The target was arsenate reductase from Pseudomonadota.

Target sequence: MNPSSSTSSPRVTIYHNARCSNSRGALAILREQGIEPEIVDYIAQPLDVSQLKALIGLLRVPVRDVMRSKEAVFQELGLDAAGVSDSQLIEAIAQHPILLNRPIVVTGERALLCRPPELVRNLLEN

Starting minibinder sequence: SRGIERLLRSYEPFVVSIDIFAEDLRTYSREEAKQNLLDQISDAFEDYRNDPEALRVLRRLYEEVMREFQ

Computed backbone of the complex, before any changes:
């Protein structure tokens, strides 16, 4: 038994970029459902390596699947090269937050990269 | 932007973008709102890559944005 998990309304957190339509769309869906999430502006307040490991661990997908490979810094750092480790990728995100794809929505011990934003509904159904 | 709105309305998952684009036009310059919509379209091509109907709408949407703003 986890006493914090017995809370009837687990806190919802959205890792959000206000200039991103997917982020705004997912937030709008949450609000339509009566949920006001904690909004994390991870560009302005970058996540450190420990926070990134925890977040990506909840997503349960490869680190590359939550990165924005189309960003110029991804190529500049050679992050698509063979031999680049997960630790190196996570360190790159910590130093260059734009590399983290968004939005990521967390509820309890579950997380999802909500692209397209309608996927946020899958989190809420559970 | 009647053409853009019509295209967004033609595919249910894109309807929310009508309101987002309208808010962008109120919040940012016209050129910034255009660029934000183009960024949305670019992301959507990847996000909906396995949805042929979405891709067809996105292609027409891109053409309409380029026509209306250029």
């Amino acid at each position: 038994m986890n006493p914090s998990s017995s809370t009837s309304s687990p806190r919802v957190t959205i890792y959000h970029n206000a200039r991103c339509s997917n982020s705004r769309g997912a937030l709008a869906i949450l609000r339509e459902q009566g949920i006001e999430p904690e909004i994390v502006d991870y560009i302005a307040q970058p996540l450190d390596v420990s926070q990134l490991k925890a977040l990506i661990g909840l997503l349960r997908v490869p680190v590359r699947d939550v990165m924005r490979s189309k960003e110029a810094v991804f190529q500049e750092l050679g992050l698509d090269a063979a031999g680049v480790s997960d630790s190196q990728l996570i360190e790159a995100i910590a130093q260059h937050p734009i590399l983290l794809n968004r939005p990521i929505v967390v509820t309890g011990e579950r997380a999802l990269l909500c692209r397209p934003p309608e996927l946020v509904r899958n989190l809420l159904e559970n | 932007s009647r053409g853009i709105e019509r295209l967004l309305r033609s595919y249910e998952p894109f309807v929310v973008s009508i309101d987002i684009f309208a808010e962008d036009l109120r919040t940012y310059s016209r050129e910034e709102a255009k660029q934000n919509l183009l960024d949305q379209i670019s992301d959507a091509f990847e996000d909906y890559r396995n949805d042929p109907e979405a891709l067809r709408v996105l292609r027409r949407l891109y053409e309409e944005v380029m026509r209306e703003f250029q």

All structures and binding outcomes described here were predicted by computation, and none was measured.

The first variant combined Y28W and Y48F. In the starting design, the first incumbent, loop residue Y28 grazed target R19 and R24, while Y48 on helix 3 lay against target P116 and hydrogen-bonded to E118. Checked in silico, the pair looked like a downgrade, and the binder had no reliable placement. Loss of the Y48 hydroxyl may have mattered, but its effect could not be separated from that of the bulkier loop residue.

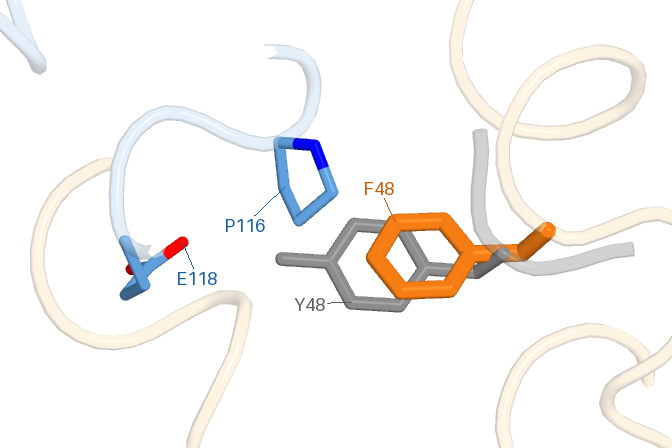
Y48F is shown with the old side chain in gray, the new one in orange, and target P116 and E118 in blue. Dashes in these pictures mark polar contacts in a single prediction; only those that persist from model to model count as bonds in the text.

N36F replaced a helix 3 asparagine that hydrogen-bonded to target R19. The variant's affinity was estimated to be lower than the incumbent's. Its position on the target became uncertain, perhaps because a phenyl ring cannot take over the amide's hydrogen bond.

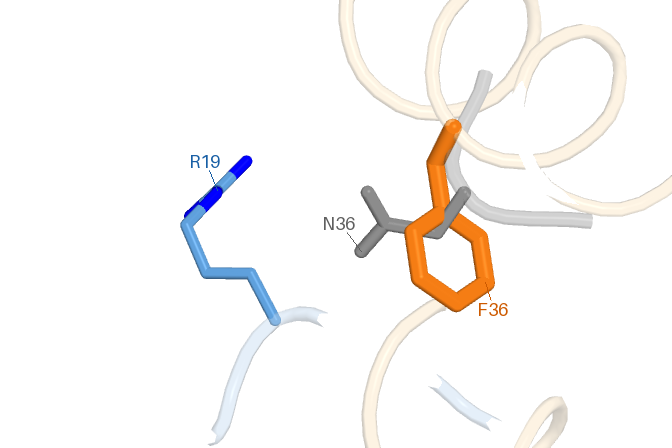
N36F is shown beside target R19.

D24L put leucine in place of the helix 2 aspartate that formed a salt bridge with target R24. The predicted outcome for engagement of the target was a loss. No well-defined complex emerged, suggesting that the charge pair had helped to locate helix 2.

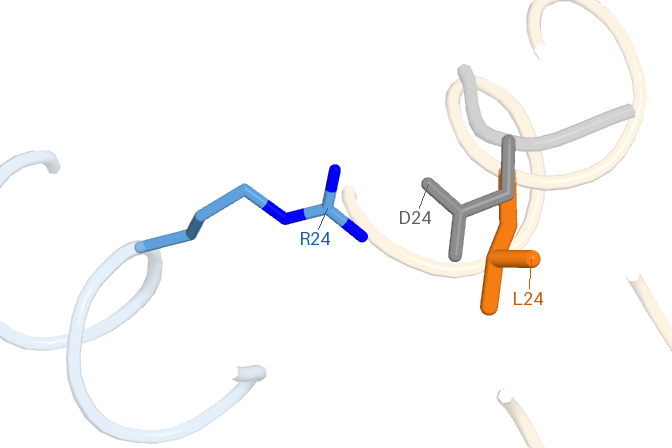
D24L is shown near target R24, with the variant laid onto the earlier pose.

The next variant carried V15G and Y28K. V15 on helix 2 had no steady partner, and Y28 only brushed target R19 and R24. The modelled interface was likely about as good as that of the incumbent, which was retained. The binder sat differently, with the G15 backbone hydrogen-bonded to target R24 and K28 close to the positive charge of target R19. The new bond and the repulsion may have offset each other.

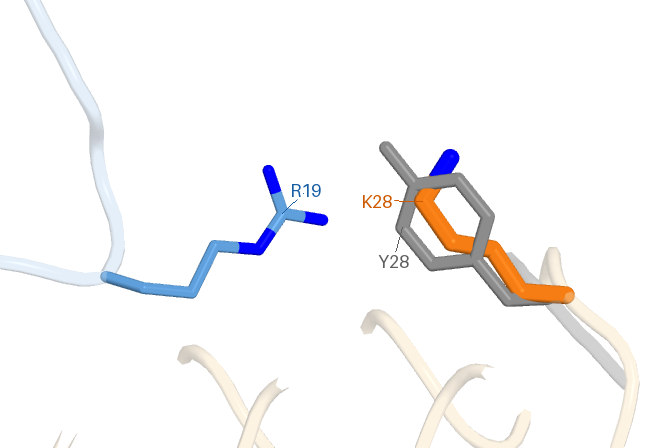
Y28K is shown near target R19, with the old binder laid onto the new pose.

D47Y altered a helix 3 aspartate that hydrogen-bonded to target N22 and lay against R115 in a salt bridge. In predicted binding, the advantage went to the incumbent. The variant could not be placed with confidence, plausibly because tyrosine brought bulk and no charge to pair with the arginine.

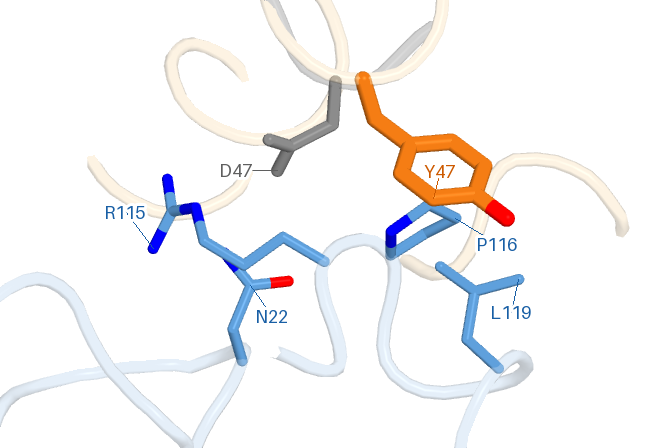
D47Y is overlaid on the earlier pose among target N22, R115, P116 and L119.

I20D and D47W were made together. I20 on helix 2 rested against target R24, and D47 engaged target N22 and R115. Carrying both substitutions, the binder was expected to be weaker than the incumbent, and it found no definite orientation. Whatever attraction a new acid offered the nearby arginine, it apparently did not make up for the other changes in packing and charge.

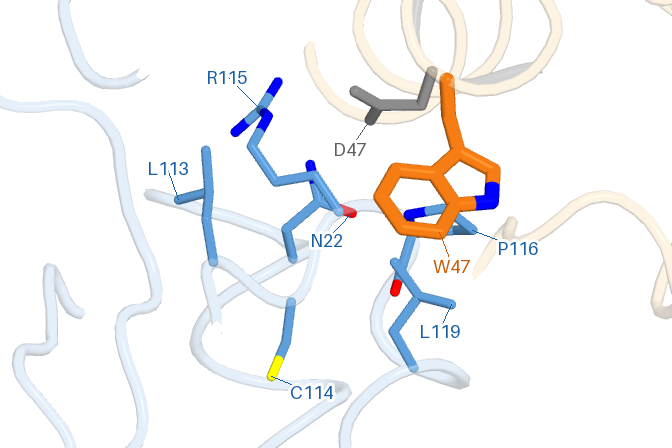
D47W is overlaid on the earlier pose among target N22, L113, C114, R115, P116 and L119.

N36A trimmed the binder's hydrogen-bonding partner for target R19 to a methyl group. On computational inspection it looked like a step down, with no dependable binding mode. Since a small replacement and a large one had both fared worse, the missing amide was a likelier cause than crowding.

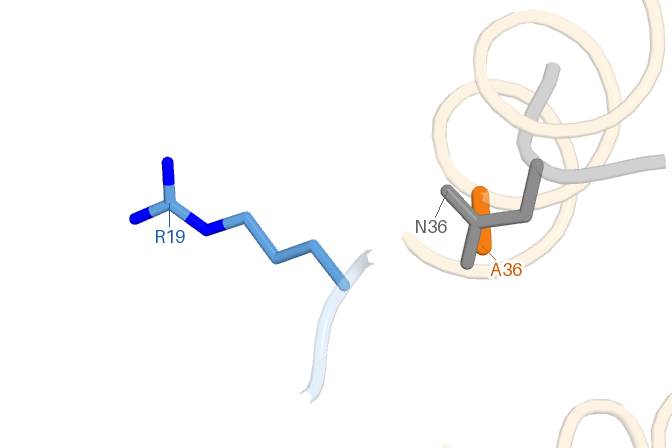
N36A is shown beside target R19.

R59K exchanged one basic residue for another on helix 4, at a position with no lasting target contact. Estimated affinity fell below the incumbent's, and the binder's placement became unclear. The contacts did not explain this. The starting pose may have been easy to disturb, a reason for caution in interpreting the preceding losses.

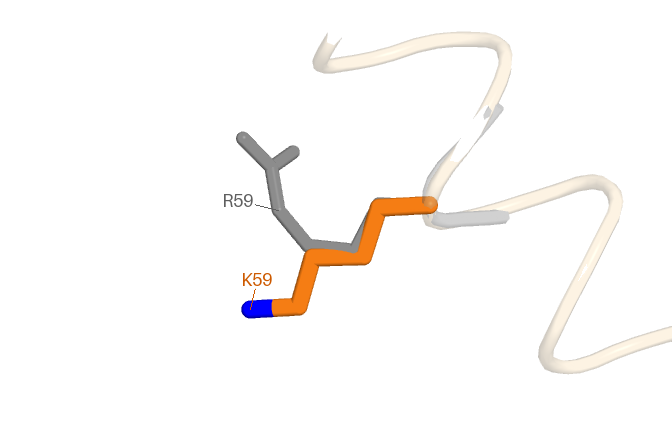
R59K is overlaid on the earlier pose, with no target residue near enough to draw.

D24L was then paired with Q40L. D24 formed the salt bridge to target R24, while Q40 on helix 3 touched and hydrogen-bonded to target S21. The computed result was a loss of engagement, without a settled complex. D24L had been unfavorable alone, so the pair revealed little about leucine at position 40.

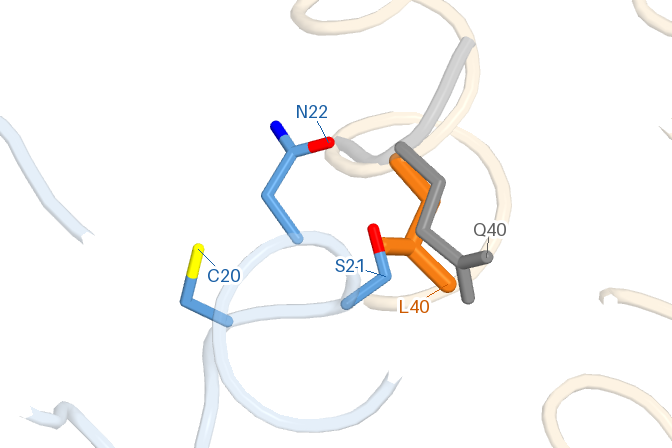
Q40L is overlaid on the earlier pose beside target C20, S21 and N22.

D47N converted the carboxylate facing target N22 and R115 into an amide. The predicted interface was likely worse than the incumbent's, and its geometry was unresolved. Asparagine keeps aspartate's approximate size and can still form hydrogen bonds, so this comparison pointed to the negative charge as the important property.

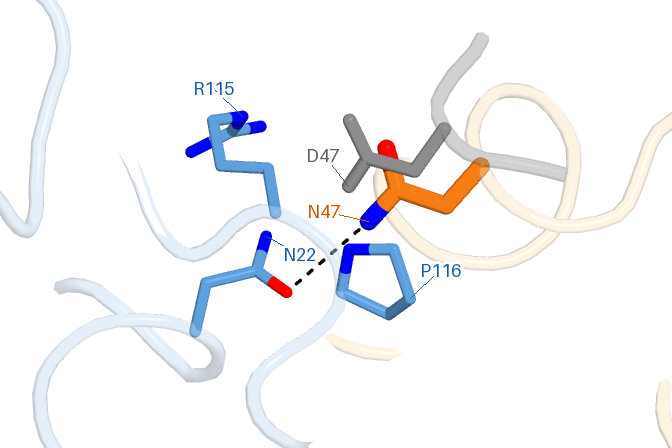
D47N is shown with target N22, R115 and P116.

Q40H and D43R changed neighboring turns of helix 3. Q40 contacted target S21, and D43 formed salt bridges with target R68, K70 and R115. The binding prediction favored the incumbent and gave the variant no trustworthy pose. An arginine directed into that basic cluster would probably be repelled, although D43R was not tested alone.

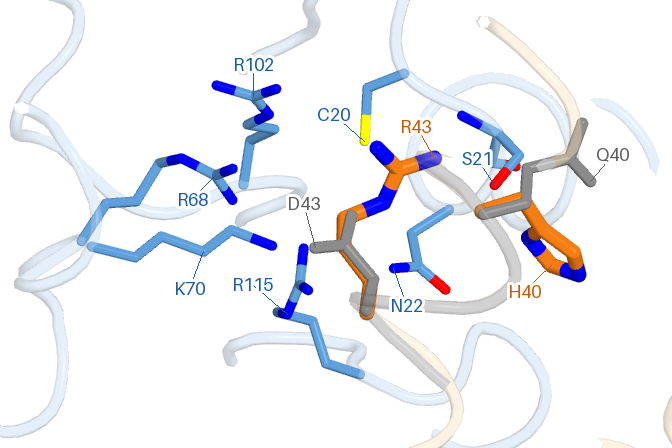
Q40H and D43R are overlaid on the earlier pose near target C20, S21, N22, R68, K70, R102 and R115.

Y28Q and D47Q placed glutamine at the light loop contact with target R19 and R24, and at the acidic contact with target N22 and R115. With these substitutions, the design was predicted to bind more weakly than the incumbent. Its contacts could not be assigned reliably. The result fitted a need for charge at position 47, though the loop change may have contributed.

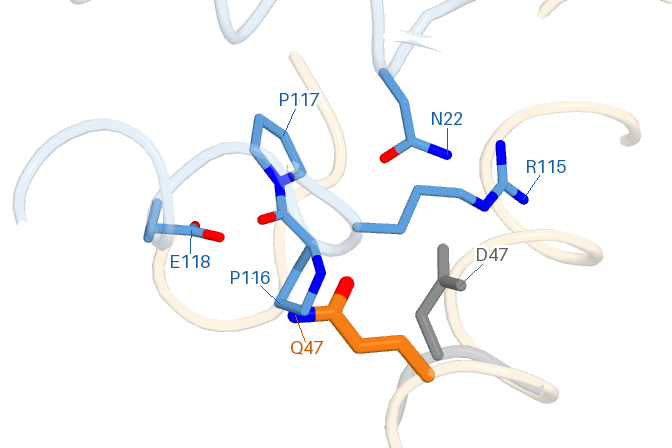
D47Q is overlaid on the earlier pose among target N22, R115, P116, P117 and E118.

P13Q accompanied Y48H. P13 on helix 2 just reached target E118, whereas Y48 hydrogen-bonded to that glutamate and leaned on target P116. In silico, the combination appeared to be a downgrade, leaving no clear docking arrangement. Histidine may have been too short to reproduce tyrosine's contacts, but removing proline could also have altered helix 2.

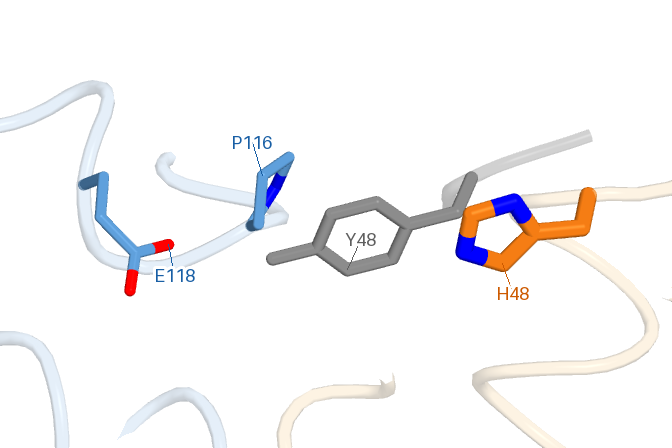
Y48H is shown beside target P116 and E118.

Q40E gave a negative charge, with little change of shape, to the side chain that touched and hydrogen-bonded to target S21. Affinity was estimated to be higher than the incumbent's, and this variant became the new incumbent. E40 packed against target C20 and hydrogen-bonded to both the side chain and backbone of S21. Elsewhere, binder D39 gained a backbone hydrogen bond to target K70, while the bonds from binder N36 to target R19 and from binder Y48 to target E118 disappeared. The carboxylate probably suited the site because it could accept bonds from the serine's hydroxyl and backbone NH together.

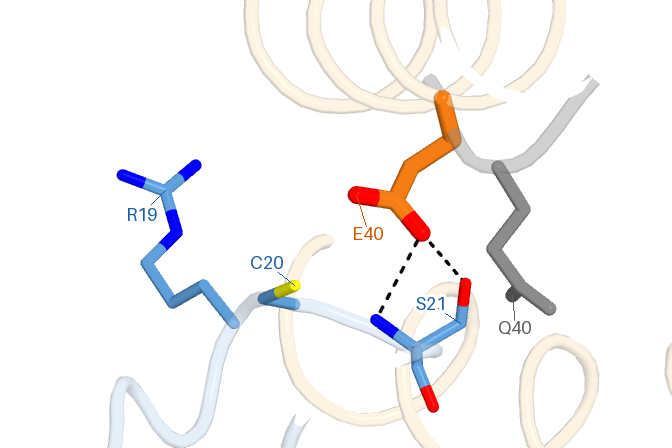
Q40E is shown with target R19, C20 and S21.

On this background, N36L replaced an asparagine that now rested against target R19 without a hydrogen bond. The predicted outcome was a large loss of engagement, and no credible pose remained. Simple removal of a bond could not account for it. Together with the alanine and phenylalanine results, it suggested a preference for a polar side chain beside the arginine.

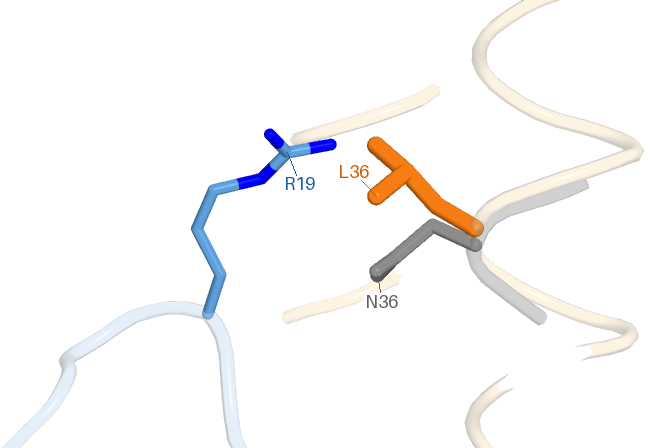
N36L is overlaid on the earlier pose beside target R19.

S17F and E40F introduced two aromatic rings. S17 on helix 2 had skimmed target S21, while E40 hydrogen-bonded to that serine and touched target C20. The modelled interface was likely far better than the incumbent's, and both substitutions were carried forward. In a shifted pose, F17 lay against target S21 and P117, and binder F40 and F21 also closed around S21. Target R24 gained a backbone hydrogen bond from binder I20 and a salt bridge with binder D24. The binder gave up the bonds from D39 to target K70 and from D47 to target N22, as well as the bridge from D43 to target R68. Broader packing across both helices probably outweighed those losses, though neither substitution could be credited alone.

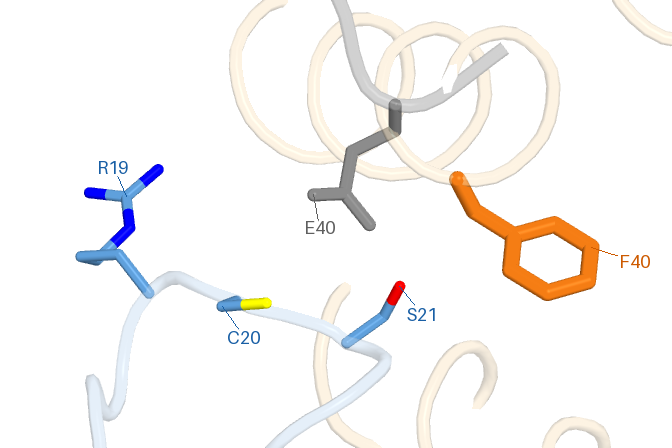
E40F is shown with target R19, C20 and S21.

F17H and F40W exchanged both new rings, which touched target S21 and, in the case of F17, P117. So modified, the binder was expected to bind about as well as the incumbent, which stayed in place. H17 and W40 both packed against target S21, but position 17 no longer met target P117 and binder F21 lost its contact with the serine. The site seemed to tolerate different rings, although opposing effects could have cancelled.

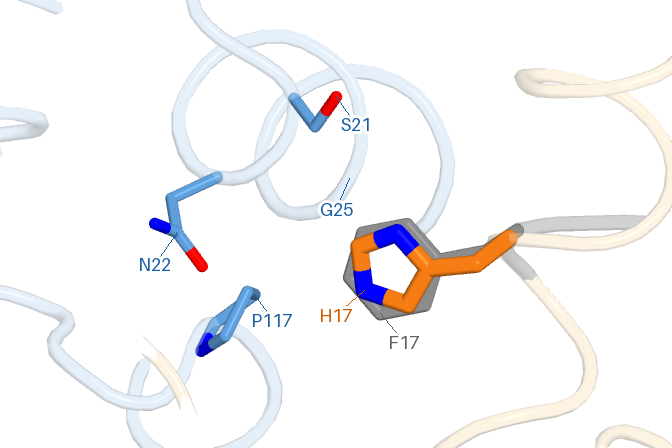
F17H is shown among target S21, N22, G25 and P117.

F40H changed only the helix 3 ring lying on target S21. Checked computationally, it looked like an even trade, and the incumbent was kept. H40 preserved the packing and added a hydrogen bond to the serine. That bond may only have repaid the cost of removing a more polar ring from water.

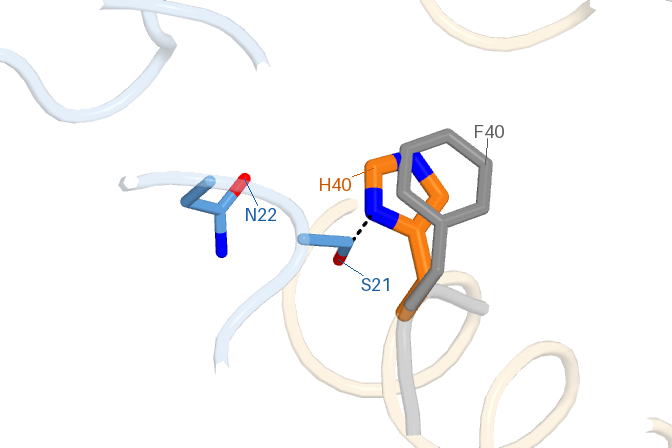
F40H is shown beside target S21 and N22.

The best design overall differed from the start by S17F and Q40F, the latter reached by way of glutamate. Its predicted binding was far better than that of the starting design, and its interface was modelled with confidence.

Final sequence: SRGIERLLRSYEPFVVFIDIFAEDLRTYSREEAKQNLLDFISDAFEDYRNDPEALRVLRRLYEEVMREFQ

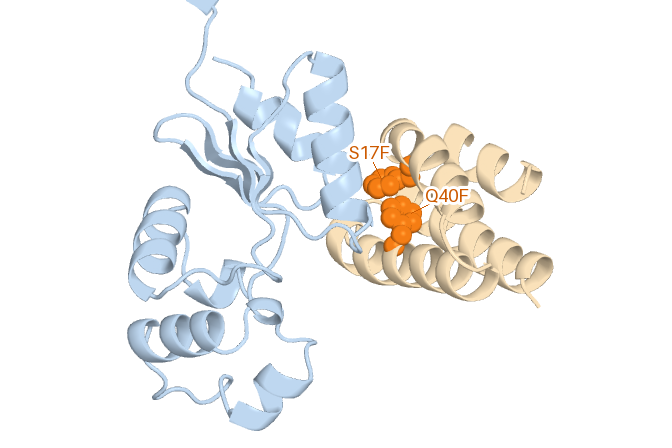
The final complex is shown with the target in pale blue, the binder in pale orange, and the S17F and Q40F side chains as orange spheres.

For this target, the predictions favored ring packing around S21, flanked by acidic and polar partners for its basic residues. Binder F17, F21 and F40 supplied the packing, with F17 also reaching target P117. Histidine served about equally well at position 40, as did tryptophan in company with H17. The acids were binder D24, facing target R24, binder D43, facing target K70, R115 and N22, and binder D47, facing target R115 and P116. Around them, binder I20 lay against target R24, binder Y28 and N36 met target R19, and binder Y48 offered its ring to target P116 and its hydroxyl to E118.

The predictions argued against nonpolar replacements for binder N36 and against removing the charge of D24 or D47, even by as mild a change as D47N. Less directly, because the evidence came from paired substitutions, they discouraged a positive charge at binder position 43, an acid at position 20 and replacement of Y48. Most of these cautions arose on the apparently fragile starting design. An added hydrogen bond did not by itself ensure a predicted gain, and the largest gain came with aromatic side chains from both helices gathered around target S21.